# Antibody Fv variants against an ATP synthase delta/epsilon domain

## Target and site

The target was a protein from a Bacteroidales bacterium containing the N-terminal domain of the ATP synthase F1 delta/epsilon subunit. The site lay across several strands and adjoining loops, where leucines, isoleucines and valines were bordered by charged residues. All structures and binding effects described here came from a prediction model, with no laboratory testing.

Target sequence: MSIYVELINPTKIIYKGEVDTIWLPGIVSPFQVLPNHAPLLSVLDKGTIKIKINDQFKNFDIDGGIVEVKNNKLRVLID

Starting Fv: VH: DVQLQESGPSLVKPSQTLSLTCSVTGDSISLNYWSWIRKFPGNRLEYMGYVDYEGDTNYNPSLKSRISITRDTSKNQYYLDLNSVTTEDTATYYCANFLLTYWGQGTLVTVSA VL: DIVLTQSPATLSVTPGNSVSLSCRASQSVSRALHWYQQKSHESPRLLIKYASRRASGIPSRFRGRGRGTRFRLSINSVETEDFGMYFCQQALVLPTTFGGGTKLEIK

The two are predicted to dock like this:
């Protein structure tokens, strides 16, 4: 199972693709999003977004932002 | 740099539809989420809603039956329609990005008989 | 909706003196609290994001602090350009909401 992820700054898409899971630096606390997660809109703190694709990981450092999850799609608007 | 500018009529009669345009320069609207905010006389700010890059919207529940936010990516513009206005809709209207870091100059719309 | 209550409504100050503005939320907003300045006939200008981080280009005399339900904006050694309205915004839950503002005016 996978979830479609897009990481976007004001000018371009930094990453897009199907991933197994994603960890996000939530402003209340870090959290993980798995496939078919319930709808979510949340504020992100400065920290690291981590994605898992098969047995590999990718990291993206951010200064903050917003994440929206709906319909098995996850979008991060990066500050 | 991203710049936003509101345009539209400054006077609208009660019961009509208030229609405004936000023109965005310095970036494409197709990659971001875009908002409308208004400021009433007396300095109360109200977030009205946003449109995402797929054209889906999220509206303040206080406005849900009357508000429509749409966009035209070929013109790099997005729009506000507010139906059935009353004098209580008199306000300065701002367009802004979702994170509210870029704001337009604002346009005063007066609703008057 | 989360209600933000700003106090005082008006704050009169002589340039060179320091002031502190209050914003209280009806429920916890964690650090998702932003501060804006708005001068007459201008759009809002982001000053402080996430309770304590100055936005780009904001002078160090502006400082924010707080977490949860209680937040403060401090302006050390107020300058004449600082007079105007100040709003807090909670950005944790939709719809995002704003405080009623504090007017900073010359004494």
């Amino acid at each position: 199972m996978s979830i479609y992820v897009e990481l976007i700054n004001p000018t371009k898409i930094i990453y897009k693709g199907e991933v197994d899971t994603i960890w996000l630096p939530g402003i209340v606390s870090p959290f993980q999003v798995l496939p078919n997660h319930a709808p979510l809109l949340s504020v992100l703190d400065k920290g690291t977004i981590k994605i898992k694709i098969n047995d590999q990981f990718k990291n993206f450092d951010i200064d903050g932002g917003i994440v929206e999850v709906k319909n098995n799609k996850l979008r991060v608007l990066i500050d | 740099d991203v710049q936003l500018q509101e345009s539209g009529p400054s006077l609208v009669k009660p019961s009509q539809t208030l229609s405004l345009t936000c023109s965005v320069t310095g970036d494409s609207i197709s990659l971001n989420y875009w908002s409308w905010i208004r400021k009433f006389p007396g300095n109360r700010l109200e977030y009205m809603g946003y449109v995402d890059y797929e054209g889906d919207t999220n509206y303040n529940p206080s406005l849900k039956s009357r508000i429509s936010i749409t966009r035209d990516t070929s013109k790099n513009q997005y729009y506000l329609d507010l139906n059935s206005v009353t004098t209580e809709d008199t306000a300065t209207y701002y367009c802004a990005n979702f994170l509210l870091t870029y704001w337009g100059q604002g346009t005063l719309v007066t609703v008057s008989a | 909706d989360i209600v933000l209550t700003q106090s005082p409504a008006t704050l009169s100050v002589t340039p060179g003196n320091s002031v502190s503005l209050s914003c209280r939320a009806s429920q916890s907003v964690s650090r998702a609290l932003h501060w804006y300045q708005q001068k007459s006939h201008e759009s809002p200008r982001l000053l402080i994001k996430y309770a304590s981080r100055r936005a780009s280009g904001i002078p160090s005399r502006f400082r924010g602090r707080g977490r949860g339900t209680r937040f403060r904006l401090s302006i050390n050694s107020v300058e004449t350009e600082d007079f105007g309205m100040y709003f807090c915004q909670q950005a944790l839950v939709l719809p995002t909401t704003f405080g009623g503002g504090t007017k900073l005016e010359i004494k």

Numbering runs sequentially along each chain rather than by an antibody scheme. Binder residues carry the prefix VH or VL; unprefixed residues belong to the target.

## The hydrophobic surface and its neighbours

The first variant had lysine in place of VH Tyr50, which grazed Leu41 and Glu68, and tyrosine in place of VL Ser30, which grazed Ile27 and Val28. The predicted consequence was stronger binding, and this became the current lead. The lysine formed a salt bridge with Glu68 and the tyrosine packed on Val28; either could have contributed.

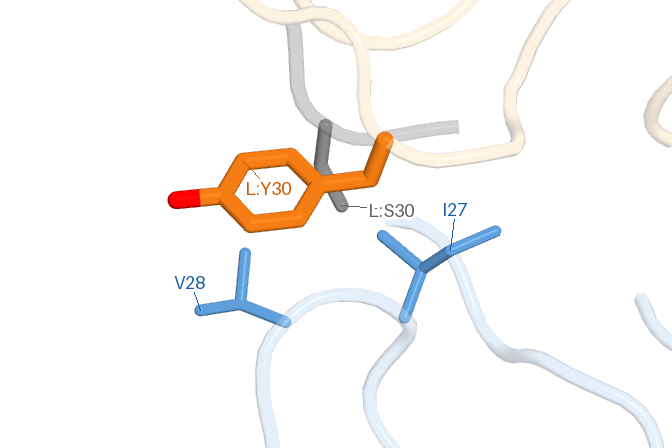
Tyrosine in place of VL Ser30 near Ile27 and Val28, with the old side chain gray, the new one orange and target residues blue. Only one of the repeated predictions is pictured each time, with dashes for its possible hydrogen bonds; the text counts only contacts that most of the models share.

Phenylalanine was then put in place of VH Leu99, a CDR-H3 residue resting on Ile66. Predicted binding improved, and the mutation was carried forward. The ring spread over Gly65, Ile66, Leu77, Ile78 and Asp79, probably covering a largely nonpolar surface that leucine could not span. The gain came despite loss of the VH Lys50 salt bridge.

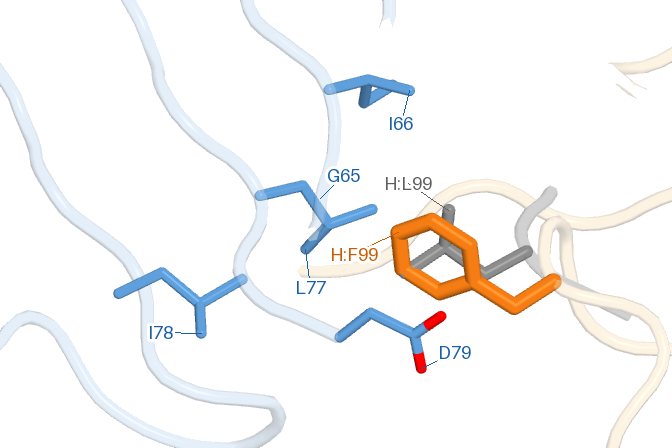
Phenylalanine in place of VH Leu99, with Gly65, Ile66, Leu77, Ile78 and Asp79.

VL Leu92 lightly touched Ile27 and Val43. With serine in its place, modelled binding was weaker than for the current lead. Serine only brushed Val43, and VL Tyr50 lost its packing on Ile27, suggesting that the leucine helped organize this hydrophobic corner.

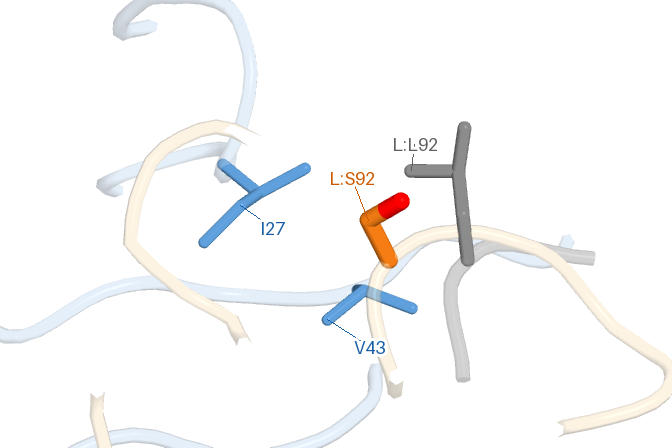
Serine in place of VL Leu92, with Ile27 and Val43.

## The charged rim

One variant combined leucine in place of VH Glu54, which formed salt bridges with Lys70, Lys73 and Arg75, and lysine in place of VL Tyr30, which lay on Val28. The pair seemed to hurt predicted binding severely. Leucine packed on Arg75 without the salt bridges, lysine still reached Val28, and VH Asp56 switched from Lys70 to Arg75. Neither mutation could be blamed individually.

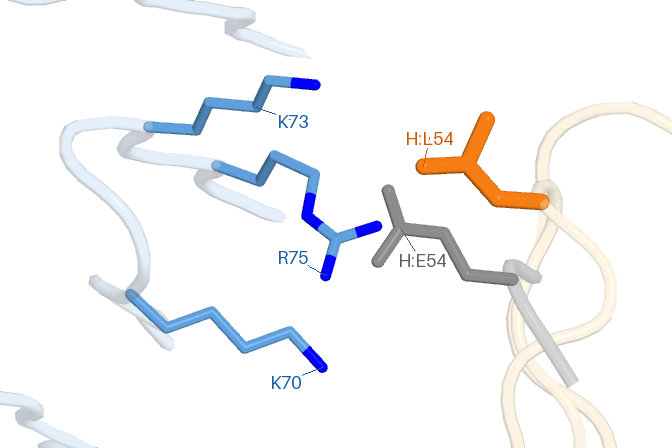
Leucine in place of VH Glu54, with Lys70, Lys73 and Arg75.

The next had arginine in place of VL Tyr50, proline in place of VL Arg53 and asparagine in place of VL Leu92. The tyrosine had packed on Ile27 and hydrogen-bonded to Asp79, the arginine had bonded to the Asp63 backbone, and the leucine had grazed Ile27 and Val43. Against the current lead, computed binding was judged far worse. VL Arg50 kept Ile27, took over the backbone bond and paired with Asp45, but the other new residues made no stable contact. Proline may also have strained CDR-L2.

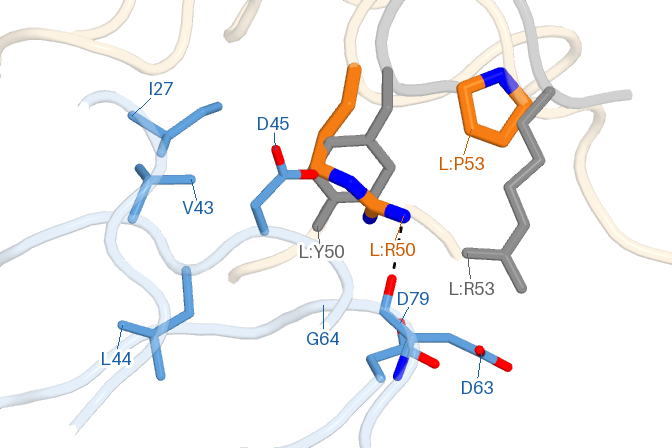
Arginine in place of VL Tyr50 and proline in place of VL Arg53, with Ile27, Asp45, Asp63 and Asp79.

Phenylalanine in place of VH Leu31, which skimmed Ile8, Thr11, Lys12 and Leu77, was tried with isoleucine in place of the salt-bridging VH Glu54 and glycine in place of VH Thr101, which had no steady contact. By the model's reckoning, this was a much weaker binder. Phenylalanine packed on Thr11, Lys12 and Ile13, while isoleucine kept only packing on Arg75. Glycine may have loosened CDR-H3, an effect that contacts would not reveal.

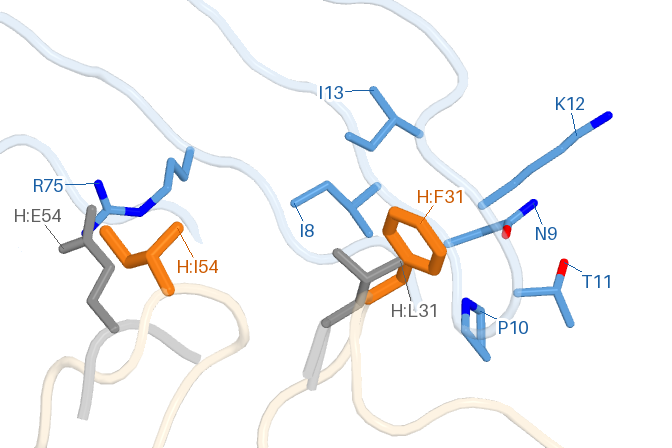
Phenylalanine in place of VH Leu31 and isoleucine in place of VH Glu54, with Thr11, Lys12, Ile13 and Arg75.

VH Tyr53 packed on Ile8 and Arg75 and hydrogen-bonded to the latter. Aspartate in its place was combined with lysine in place of VL Arg53, the Asp63 backbone partner, and valine in place of VL Leu92, beside Ile27 and Val43. The computed result was weakened binding. Aspartate paired with Arg75 and lysine with Asp63, but the aspartate left Ile8 and sat near the like-charged Glu6, plausibly offsetting the new salt bridges.

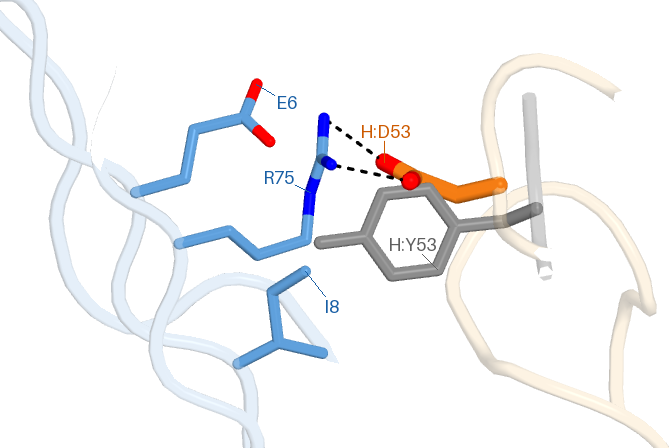
Aspartate in place of VH Tyr53, with Glu6, Ile8 and Arg75.

## The central patch and flanking loops

Leucine was restored in place of VH Phe99, on the patch around Ile66. The variant also had methionine in place of the lightly engaged VH Leu31 and leucine in place of VL Tyr50, which contacted Ile27 and Asp79. Predicted binding fell. Methionine packed on Lys12 and Ile13, and VL Leu50 kept Ile27 without the Asp79 bond. VH Leu99 held only Ile66, a likely cost given the earlier single mutation there.

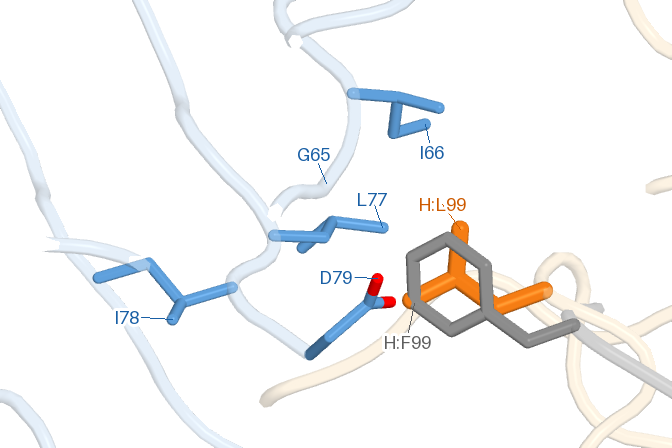
Leucine in place of VH Phe99, with Gly65, Ile66, Leu77, Ile78 and Asp79.

Another variant had tyrosine in place of VH Lys50, which now only grazed Glu68, tyrosine in place of VH Phe98, which packed on Ile66, and proline in place of VH Phe99, on the central patch. With these mutations, modelled binding was weaker than for the current lead. VH Tyr50 stayed marginal and VH Tyr98 kept Ile66, but proline merely brushed Asp79. Uncovering the patch was the likeliest cause.

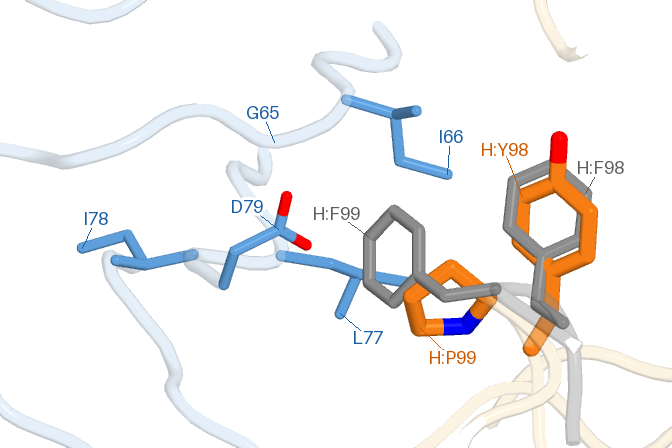
Proline in place of VH Phe99 and tyrosine in place of VH Phe98, with Gly65, Ile66, Leu77, Ile78 and Asp79.

Serine in place of VH Asp27, which rested on Thr11, was paired with isoleucine in place of VL Tyr30, on Val28. The changes appeared to hurt binding in the model. Serine hydrogen-bonded to the Pro10 backbone, isoleucine packed on Ile27 instead of Val28, and VL Tyr50 lost its Asp79 bond. The new contacts apparently did not repay those lost.

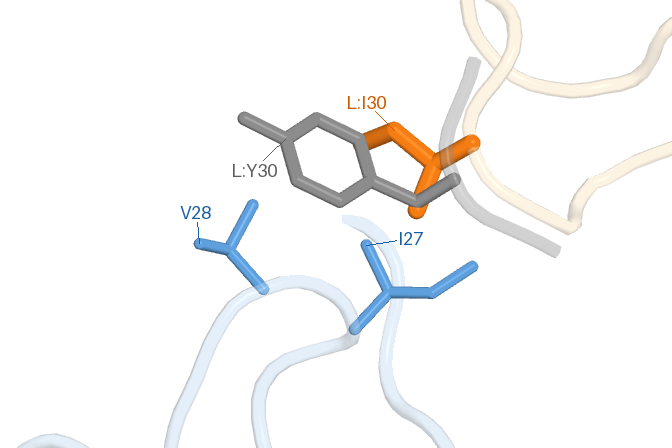
Isoleucine in place of VL Tyr30, with Ile27 and Val28.

VH Tyr33 packed on Ile66 and Leu77 and hydrogen-bonded to Glu68. Tryptophan in its place was tested with tyrosine in place of VH Lys50, which grazed Glu68. Predicted binding was judged better, and both mutations entered the current lead. Tryptophan kept the packing without the hydrogen bond, VH Tyr50 brushed Leu41, and VH Phe98 regained Leu77. Fuller hydrophobic coverage may have mattered more than contact with Glu68.

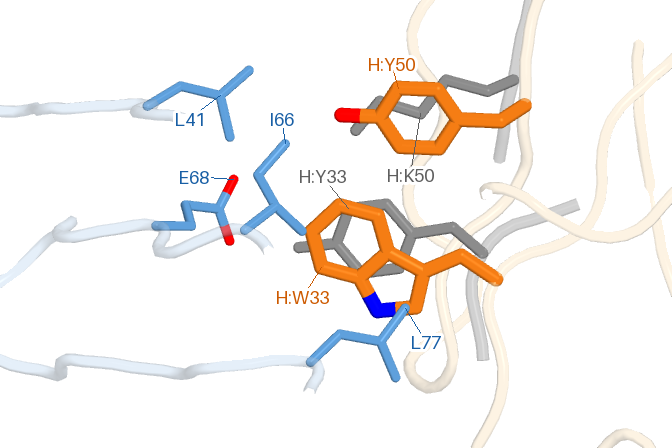
Tryptophan in place of VH Tyr33 and tyrosine in place of VH Lys50, with Leu41, Ile66, Glu68 and Leu77.

## The N-terminal strands and the wider interface

Histidine was introduced alone in place of VH Leu31, which now packed on Lys12. The model rated this a weaker binder than the current lead. Histidine only skimmed Ile8 through Thr11 and Leu77, suggesting that a polar ring fitted this edge less well than an aliphatic side chain.

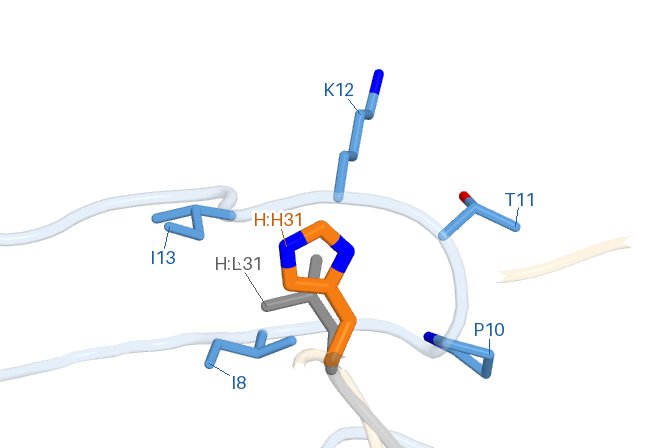
Histidine in place of VH Leu31, with Ile8, Pro10, Thr11, Lys12 and Ile13.

Aspartate in place of the same VH Leu31 was combined with tyrosine in place of VH Glu54, which paired with Lys73 and Arg75 but lay close to Glu6. The predicted consequence was greatly weakened binding. Tyrosine packed on Arg75 and hydrogen-bonded to Glu6. Aspartate lost Lys12 and barely reached Ile8, Asn9 and Leu77; a charge beside these mostly nonpolar residues was probably unfavorable.

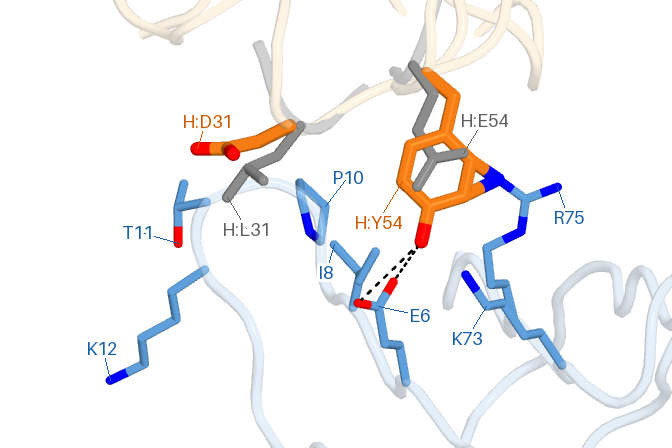
Tyrosine in place of VH Glu54 and aspartate in place of VH Leu31, with Glu6, Ile8, Lys12, Lys73 and Arg75.

The next variant had histidine in place of VH Tyr53, which contacted Glu6, Ile8 and Arg75, valine in place of VH Glu54, between Glu6 and its basic partners, and isoleucine in place of VL Tyr50, on Ile27. Computed binding improved, making this the current lead. Histidine and isoleucine preserved their predecessors' contacts, valine packed on Arg75, and VH Leu31 gained Ile8. Relief of repulsion from Glu6 may have helped, although other uncharged replacements of VH Glu54 had appeared in much weaker variants. Its salt bridges were evidently dispensable in this combination.

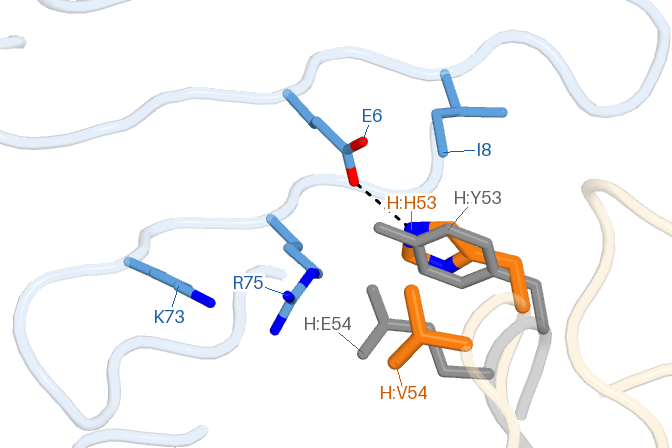
Histidine in place of VH Tyr53 and valine in place of VH Glu54, with Glu6, Ile8, Lys73 and Arg75.

Tyrosine was restored in place of both VH Trp33, on Ile66 and Leu77, and VH His53, on Glu6, Ile8 and Arg75, alongside phenylalanine in place of VL Ala91, which grazed Val43. With these in place, predicted binding was weaker. Phenylalanine packed on Val43 and VH Tyr53 added a hydrogen bond to Arg75. However, VH Tyr33 and VH Phe99 both lacked contact with Ile66, which may have outweighed those gains.

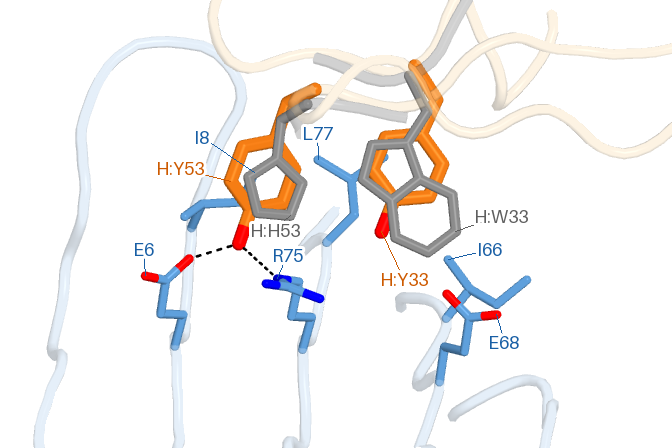
Tyrosine in place of both VH His53 and VH Trp33, with Glu6, Ile8, Ile66, Glu68, Arg75 and Leu77.

Asparagine in place of VH Tyr50, which skimmed Leu41 and Glu68, came with threonine in place of VH Asp56, the partner of Lys70, and phenylalanine in place of VL Tyr30, on Val28. Together they seemed to hurt modelled binding badly. Phenylalanine retained Val28, but neither new VH residue held a steady contact, and VH Leu31 left Ile8 and Ile13. The VH losses offered the more plausible explanation.

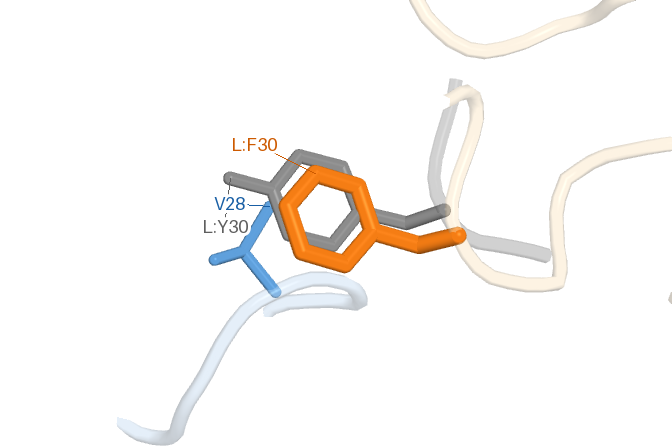
Phenylalanine in place of VL Tyr30, with Val28.

Leucine in place of VH Phe99, on the central patch, was paired with glycine in place of VL Ala32, which grazed Ile27. Against the current lead, predicted binding was judged far worse. Glycine still brushed Ile27, but leucine barely reached Asp79, VH Phe98 lost Leu77, and VH Leu31 shifted toward Pro10 and Thr11. Removing the ring probably unsettled the surrounding packing.

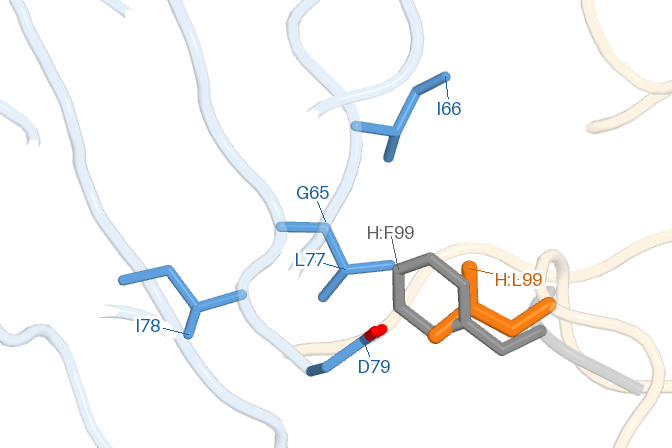
Leucine in place of VH Phe99, with Gly65, Ile66, Leu77, Ile78 and Asp79.

## The interface as a whole

The best design carried VH Trp33, VH His53, VH Val54, VH Phe99, VL Tyr30 and VL Ile50, with VH Tyr50 as at the start. It was predicted to bind far better than the starting Fv, with a confidently modelled interface.

Final Fv: VH: DVQLQESGPSLVKPSQTLSLTCSVTGDSISLNWWSWIRKFPGNRLEYMGYVDHVGDTNYNPSLKSRISITRDTSKNQYYLDLNSVTTEDTATYYCANFFLTYWGQGTLVTVSA VL: DIVLTQSPATLSVTPGNSVSLSCRASQSVYRALHWYQQKSHESPRLLIKIASRRASGIPSRFRGRGRGTRFRLSINSVETEDFGMYFCQQALVLPTTFGGGTKLEIK

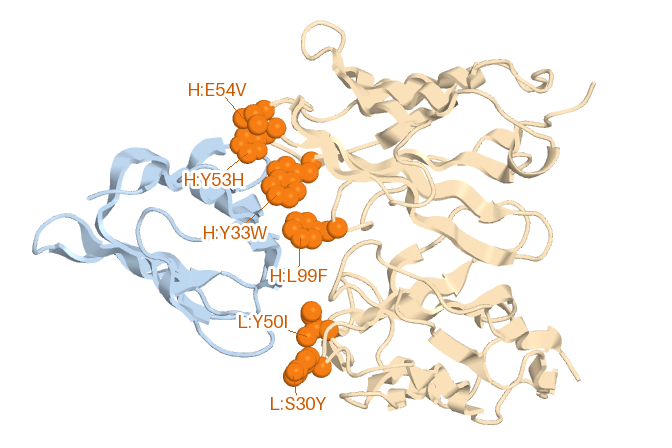
The final complex, with the target pale blue, the binder pale orange and side chains differing from the start as orange spheres.

The predictions favored aromatic coverage of Ile66 and Leu77 by VH Trp33, VH Phe98 and VH Phe99, the last having the clearest individual support. Single mutations also favored leucine over histidine at VH 31, beside Ile8, Lys12 and Ile13, and leucine over serine at VL 92.

Less directly, they favored a hydrogen-bonding ring at VH 53 near Glu6 and Ile8, a compact nonpolar neighbor at VH 54 on Arg75, and hydrophobic packing by VL Tyr30 on Val28 and VL Ile50 on Ile27. VL Leu94 on Leu41 and VL Arg31 paired with Asp45 were retained but never varied. VH Asp56 paired with Lys70 and VL Arg53 bonded to the Asp63 backbone were replaced only in weaker combinations.

The predictions argued against shrinking VH Phe99, putting polar side chains at VH 31 or VL 92, placing aspartate at VH 53, and giving up hydrophobic packing for additional salt bridges.